User: The target is an enamine/imine deaminase: MSISTSGPVTRHHVGARLSEIAIHHGTVYLAGQIPENSPGADMRVQTEEVLCHVERLLNEAGSSKAHILMCQIFIREAQDIAAMNAVWDAWIVPGHTPPRATVIAPAINPDYRIEVIVTAAQIAAD

The starting nanobody is: QVQLVESGGGLVQAGGSLRLSCAASGYTVRDYDHGWYRQAPGKERELVAGIIRGSDISYYADSVKGRFTISRDNAKNTVYLQMNSLKPEDTAVYYCAARKHRSRGLAYWGQGTQVTVSS

The predicted pose of the binder on its target:
């Protein structure tokens, strides 16, 4: 067992049902990011919001969008993939594109077209 | 108790500018996501611009991108929407909203301010 001050698992923004961030041995796990500020908006707007949430939480956890280890994307409609990719392609860091999977899965809230799950590495001191 | 009060709306000619303010009380604006939303008669409320808590990261609806700018002044506990190059289709009631954490739709809303753009 680790004896560090961070313990085995560090959590940020702990709620009754989920934590926004969990960190273990330098790996950051984010809760699924949803476009809760832009319900009903088109895919471009919703993807921009969701990626902003991802970026903020990664930065808070001592990581960055250049340090993503895995990105799982769920979209509601296949015809939205081009709009989502346009936002994604503008957002990623060239040379640091993460592993990614995109699948169709209906979100529980019909006003959400996208949900994104991210695992990332914390930035090493050296 | 959380309260948001919008101001700065009014009547303006097409091509003109307005700056909307959302004065917040009962919370620190840095700790909340904020959005400006608008609703024209007979239409559903739509997001216009958003700004992410703890940062200056912002995003915009395509219809306003390049014309509108959302910003936050933490010292005044106020969120702004600068609206330039206004068009008649921008006519709506504009609302400020704040959301903290994963609220599952729970947000705090202002009462709205009318913006009318004449041709």
């Amino acid at each position: 067992m680790s004896i560090s001050t961070s313990g085995p698992v560090t959590r940020h923004h702990v709620g009754a049902r989920l934590s926004e961030i969990a960190i273990h041995h330098g790996t950051v796990y984010l809760a699924g990011q949803i476009p809760e500020n832009s319900p009903g908006a088109d895919m471009r707007v919703q993807t921009e919001e969701v990626l902003c949430h991802v970026e903020r939480l990664l930065n808070e956890a001592g990581s960055s969008k250049a340090h993503i280890l895995m990105c799982q994307i769920f979209i509601r409609e296949a015809q939205d993939i081009a709009a989502m990719n346009a936002v994604w392609d503008a957002w990623i860091v060239p040379g640091h594109t993460p592993p990614r999977a995109t699948v169709i899965a209906p979100a529980i809230n019909p006003d959400y077209r996208i949900e994104v799950i991210v695992t990332a590495a914390q930035i090493a001191a050296d | 108790q959380v309260q948001l009060v919008e101001s700065g709306g009014g009547l303006v000619q097409a091509g003109g500018s307005l700056r909307l303010s959302c004065a917040a009380s009962g919370y620190t604006v840095r700790d909340y996501d904020h959005g400006w939303y608008r609703q024209a008669p007979g239409k559903e409320r739509e997001l216009v611009a958003g700004i992410i808590r703890g940062s200056d990261i912002s995003y915009y609806a395509d219809s306003v991108k390049g014309r509108f700018t959302i910003s936050r002044d933490n010292a005044k506990n106020t969120v702004y929407l600068q609206m330039n190059s206004l068009k008649p289709e921008d006519t709506a009631v504009y609302y400020c909203a704040a959301r903290k954490h994963r609220s599952r739709g729970l947000a705090y809303w202002g009462q709205g301010t009318q913006v009318t753009v004449s041709s």

Where do they meet?

Expert: The nanobody's CDR2 lies against a target helix bearing Glu48, Glu49, Cys52, Glu55 and Arg56. CDR1 and CDR3 meet the target loop around Glu36 and Asn37, and CDR3 also reaches target Leu18 and Glu20. Numbering is sequential along each chain. All structures and outcomes here come from computational predictions of the interface, not from measurements.

User: Nanobody Tyr59 lies on the helix and hydrogen-bonds to target Asn37, Arg99 bonds to Glu36's backbone, and Ser103 grazes Glu36. What does Y59F+R99P+S103Q do?

Expert: Predicted affinity increases, making this mutant the incumbent, the best design so far. Phe59 keeps the helix packing, and both it and Pro99 touch target Asn37. Gln103 rests on target Leu18 and hydrogen-bonds to Glu20 and the His13 and Gly15 backbones. Its longer reach may help, but no mutation is isolated.

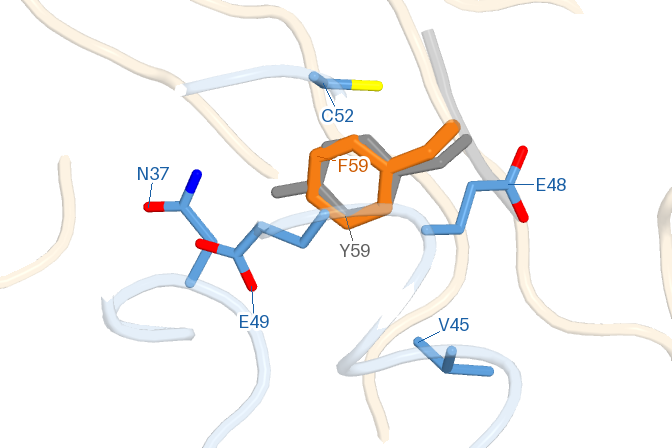
Y59F near target Asn37, Glu49 and Cys52, with the old side chain gray, the new one orange and target residues blue. Throughout, dashed lines are the polar contacts of just the one model drawn; the text goes by what most predictions agree on, which may be fewer bonds.

User: Ile52 touches target Cys52 and Arg56, and Arg53 also meets Arg56. Arg102 pairs with target Glu20 and contacts Leu18, Gly32 and Glu36. What about I52E+R53W+R102Y?

Expert: Predicted binding is greatly reduced. No reliable pose emerges, so contacts cannot explain the loss.

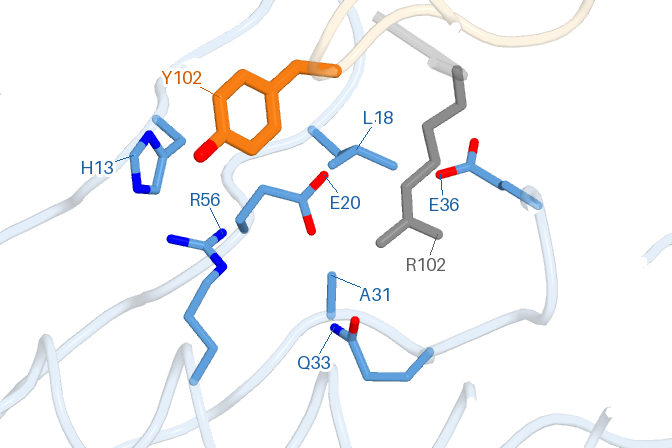
R102Y overlaid on the earlier pose, near target Leu18, Glu20 and Glu36.

User: And R102N alone, replacing that partner of target Glu20?

Expert: Predicted affinity decreases. Asn102 holds no stable contact, and Phe59 and Pro99 leave target Asn37. Asparagine is probably too short to fill arginine's place.

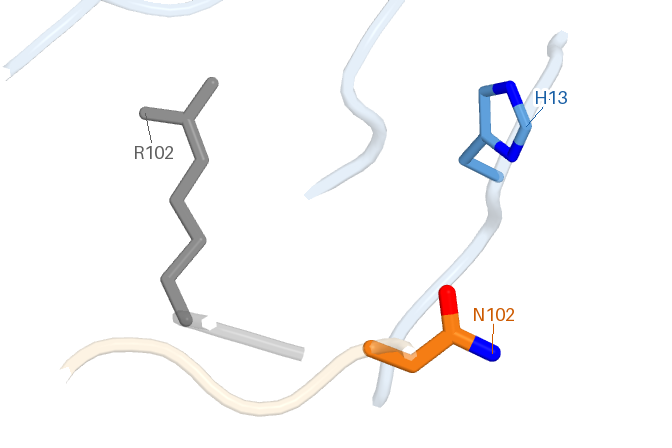
R102N near target His13, with the old binder overlaid on the new pose.

User: Ser58 skims the helix, Pro99 touches target Asn37, and His101 hardly reaches target Glu20 and Glu36. How does S58A+P99R+H101R fare?

Expert: Predicted binding is improved, and all three mutations carry forward. Arg101 forms salt bridges with both target glutamates, hydrogen-bonds to Gln33 and lies against His53. The restored Arg99 regains target Glu36's backbone, while Ala58 stays peripheral. A long cation plausibly suits this acidic patch, though the credit cannot be divided.

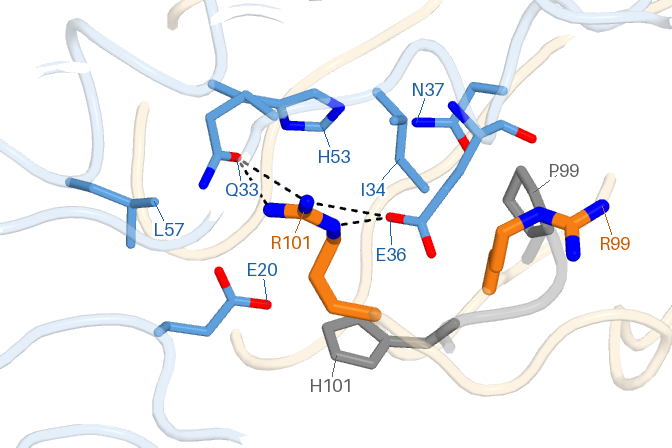
H101R and P99R among target Glu20, Gln33, Glu36 and His53.

User: Arg53's backbone bonds to target Arg56, Phe59 covers target Glu48, Glu49 and Cys52, and Arg104 has no regular partner. What follows from R53L+F59W+R104S?

Expert: Predicted affinity decreases sharply. Leu53 keeps the backbone bond and Ser104 only brushes the target. Trp59 touches target Asn37 and Glu49 but loses Glu48 and Cys52, so the larger ring may fit poorly.

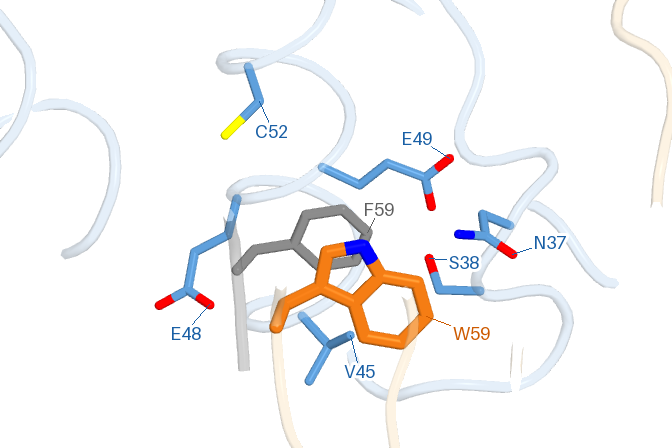
F59W beside target Asn37, Glu48, Glu49 and Cys52.

User: Asp33 hydrogen-bonds to target Asn37, while Ile57 and Phe59 sit along the helix. What happens with D33E+I57E+F59M?

Expert: There is a large decrease in predicted affinity. The nanobody docks differently, with Glu33 at target Ala16, Glu57 paired with target Arg17, and Met59 against both. Adding charge and removing a ring may spoil the face that meets the acidic helix.

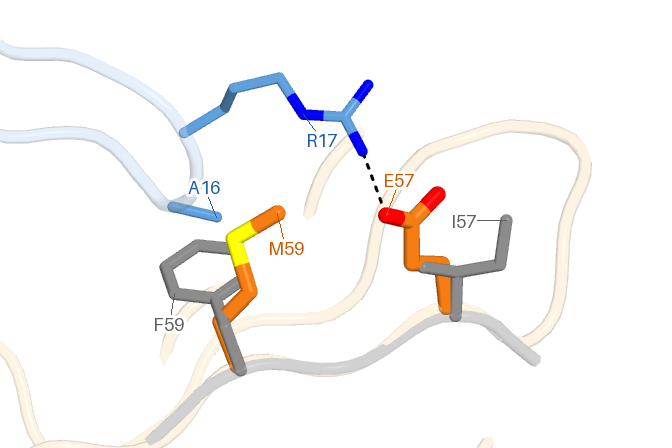
F59M and I57E near target Ala16 and Arg17, with the old binder overlaid on the new pose.

User: Ala58 grazes target Cys52, Arg101 bridges target Glu20 and Glu36, and Arg102 also pairs with Glu20. What of A58Q+R101K+R102N?

Expert: Predicted binding is reduced. Gln58 finds no lasting partner, Lys101 keeps the bond to target Gln33, and Asn102 meets target His13 and Val14. Both positions lose their salt bridges, which may contribute.

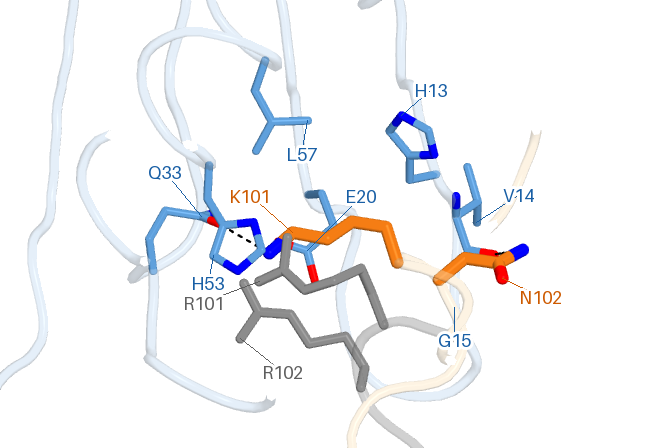
R101K and R102N near target His13, Val14, Glu20 and Gln33.

User: G54A+R101K+R102S replaces the same arginines, plus a glycine just touching target Arg56. How does it compare?

Expert: Predicted binding is essentially unchanged, so the incumbent stays. Ala54's backbone bonds to target Arg56, Lys101 contacts target His13, Glu20, Gln33 and Leu57, and Ser102 touches His13. The salt bridges vanish here too, suggesting that other contacts can replace them.

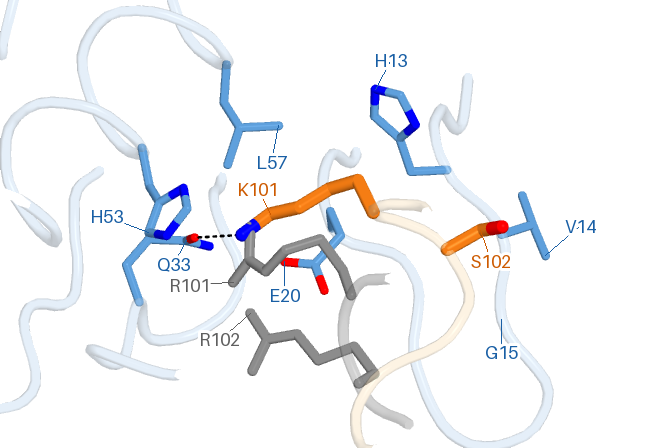
R101K and R102S near target His13, Glu20, Gln33 and Leu57.

User: Nanobody Ile57 rests against target Cys52, Glu55 and Arg56. What does I57L do?

Expert: Predicted affinity increases, and this mutant becomes the incumbent. Leucine touches the same residues, so the contacts do not explain the gain. Its different branching may fit the helix surface better.

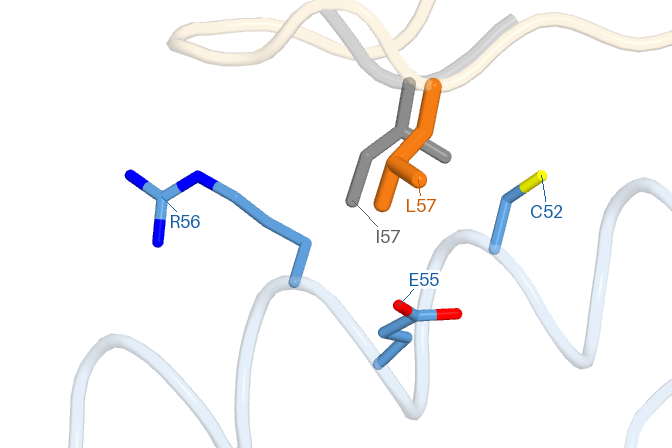
I57L against target Cys52, Glu55 and Arg56.

User: What about D33H, where the aspartate bonds to target Asn37?

Expert: This reduces predicted binding. His33 instead meets target Glu36 and His53, while nanobody Arg101 loses its links to target Glu20 and Gln33. The ring may intrude on that arginine's space.

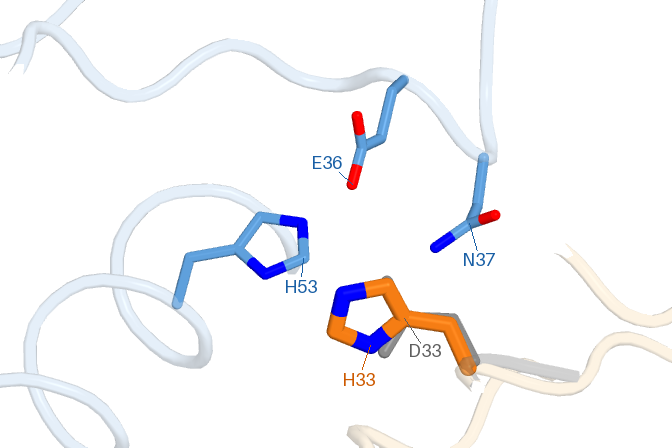
D33H beside target Glu36, Asn37 and His53.

User: Asp33 holds target Asn37, nanobody Leu57 lies on the helix, and Arg99 contacts target Glu36. And D33E+L57Y+R99Y?

Expert: Predicted affinity decreases. Tyr57 adds a hydrogen bond to target Asn59 and Tyr99 bonds to target Asn37, but Glu33 makes little contact, and nanobody Arg101 and Arg102 lose some packing. The new bonds apparently fail to offset those losses.

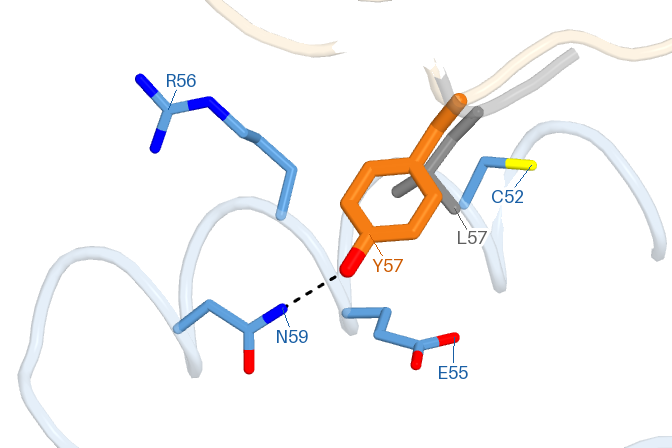
L57Y near target Cys52, Glu55, Arg56 and Asn59.

User: Arg102 lies against target Leu18 and pairs with Glu20. What does R102F give?

Expert: Predicted affinity holds about level, and the incumbent remains. Phe102 nestles against target Leu18, Glu20 and Ile34, keeping its backbone bond to Glu36, while nanobody Arg53 picks up a salt bridge to Glu20. Packing and that new pairing may compensate for the lost charge.

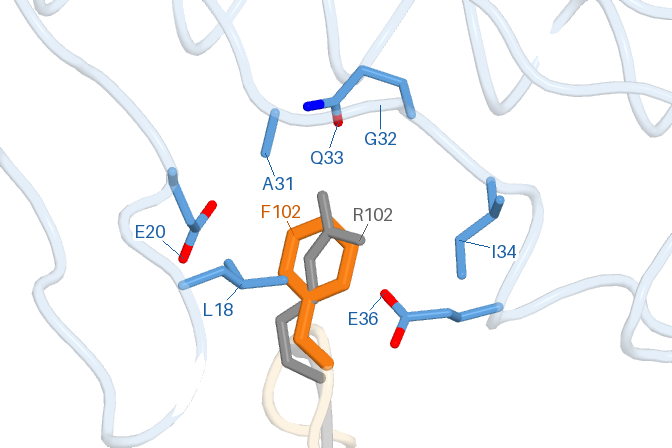
R102F among target Leu18, Glu20, Ile34 and Glu36.

User: D33L+F59V+R99G changes the partners of target Asn37, the helix and Glu36, respectively. What results?

Expert: Predicted binding is strongly reduced. Leu33 touches the target loop without hydrogen bonding, and Gly99 loses contact. Val59 meets target Val45 and Glu49 but misses Glu48 and Cys52. Several supports probably weaken together.

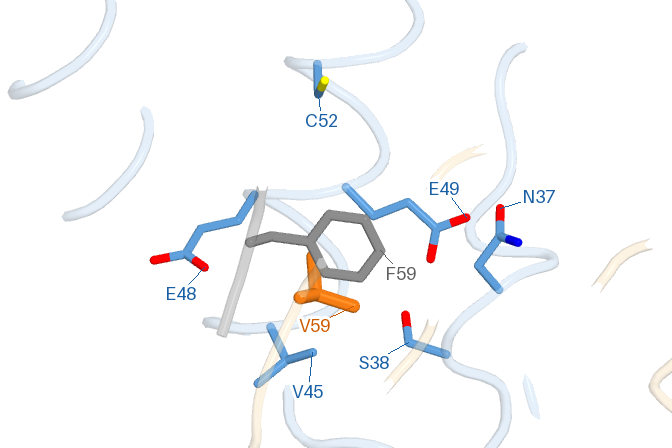
F59V near target Val45, Glu48, Glu49 and Cys52.

User: Arg104 has no consistent target contact. What about R104T?

Expert: Predicted binding is about the same, and the mutation is not kept. Threonine also lacks a stable partner, so this position likely contributes little.

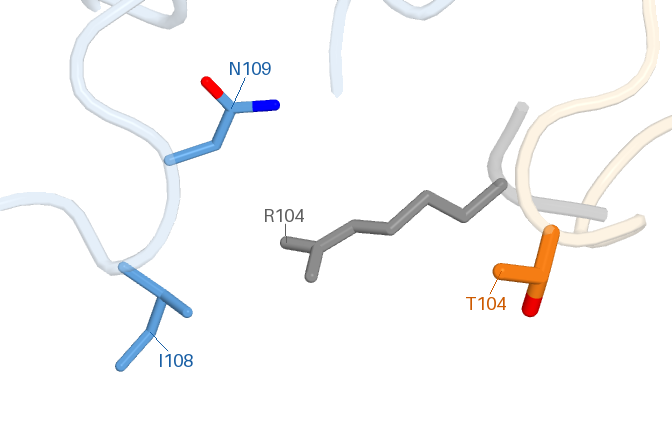
R104T near target Ile108 and Asn109.

User: And F59W alone, where phenylalanine covers target Glu48, Glu49 and Cys52?

Expert: Predicted affinity decreases steeply. Trp59 keeps those partners and adds target Asn37, while nanobody Arg101 loses packing against target Glu36. The contacts hardly explain so large a drop, though the bulkier ring may strain the fit.

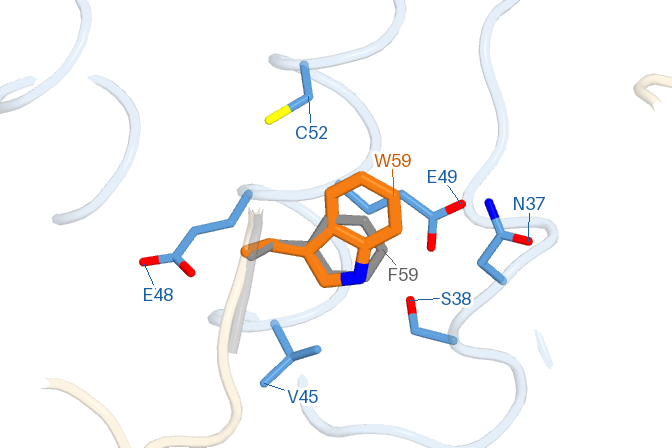
F59W alongside target Asn37, Glu48, Glu49 and Cys52.

User: Which design is best overall?

Expert: The incumbent, carrying I57L+S58A+Y59F+H101R+S103Q, has a confidently modelled interface and far better predicted binding than the start: QVQLVESGGGLVQAGGSLRLSCAASGYTVRDYDHGWYRQAPGKERELVAGIIRGSDLAFYADSVKGRFTISRDNAKNTVYLQMNSLKPEDTAVYYCAARKRRQRGLAYWGQGTQVTVSS

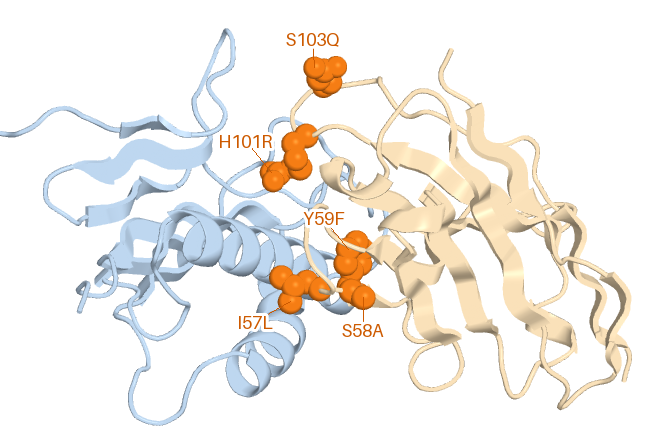
The final complex, with the target pale blue, the binder pale orange and side chains that differ from the start as orange spheres.

User: What does this target want from a binder?

Expert: The predictions favor a well-fitted hydrophobic CDR2 around target Cys52: isoleucine at nanobody position 52, leucine at 57 and phenylalanine at 59. They also favor the short, polar Asp33 beside target Asn37, since every mutant replacing it fares worse. Framework Tyr37 bonds to that asparagine's backbone, while framework Asp62 and Lys65 pair with target Arg44 and Glu48, though these three are untested.

In CDR3, the favored design sets Arg99 and Arg101 against the target's acidic Glu20 and Glu36 patch and carries Gln103, although none is tested alone. Position 102 accepts arginine or phenylalanine, both large enough to reach target Leu18, and serine is tolerated alongside other mutations.

The predictions argue against tryptophan at 59, histidine at 33 and asparagine at 102. Less certainly, because the evidence comes from combined mutations, they disfavor glutamate at 52 or 57 and a nonaromatic side chain at 59.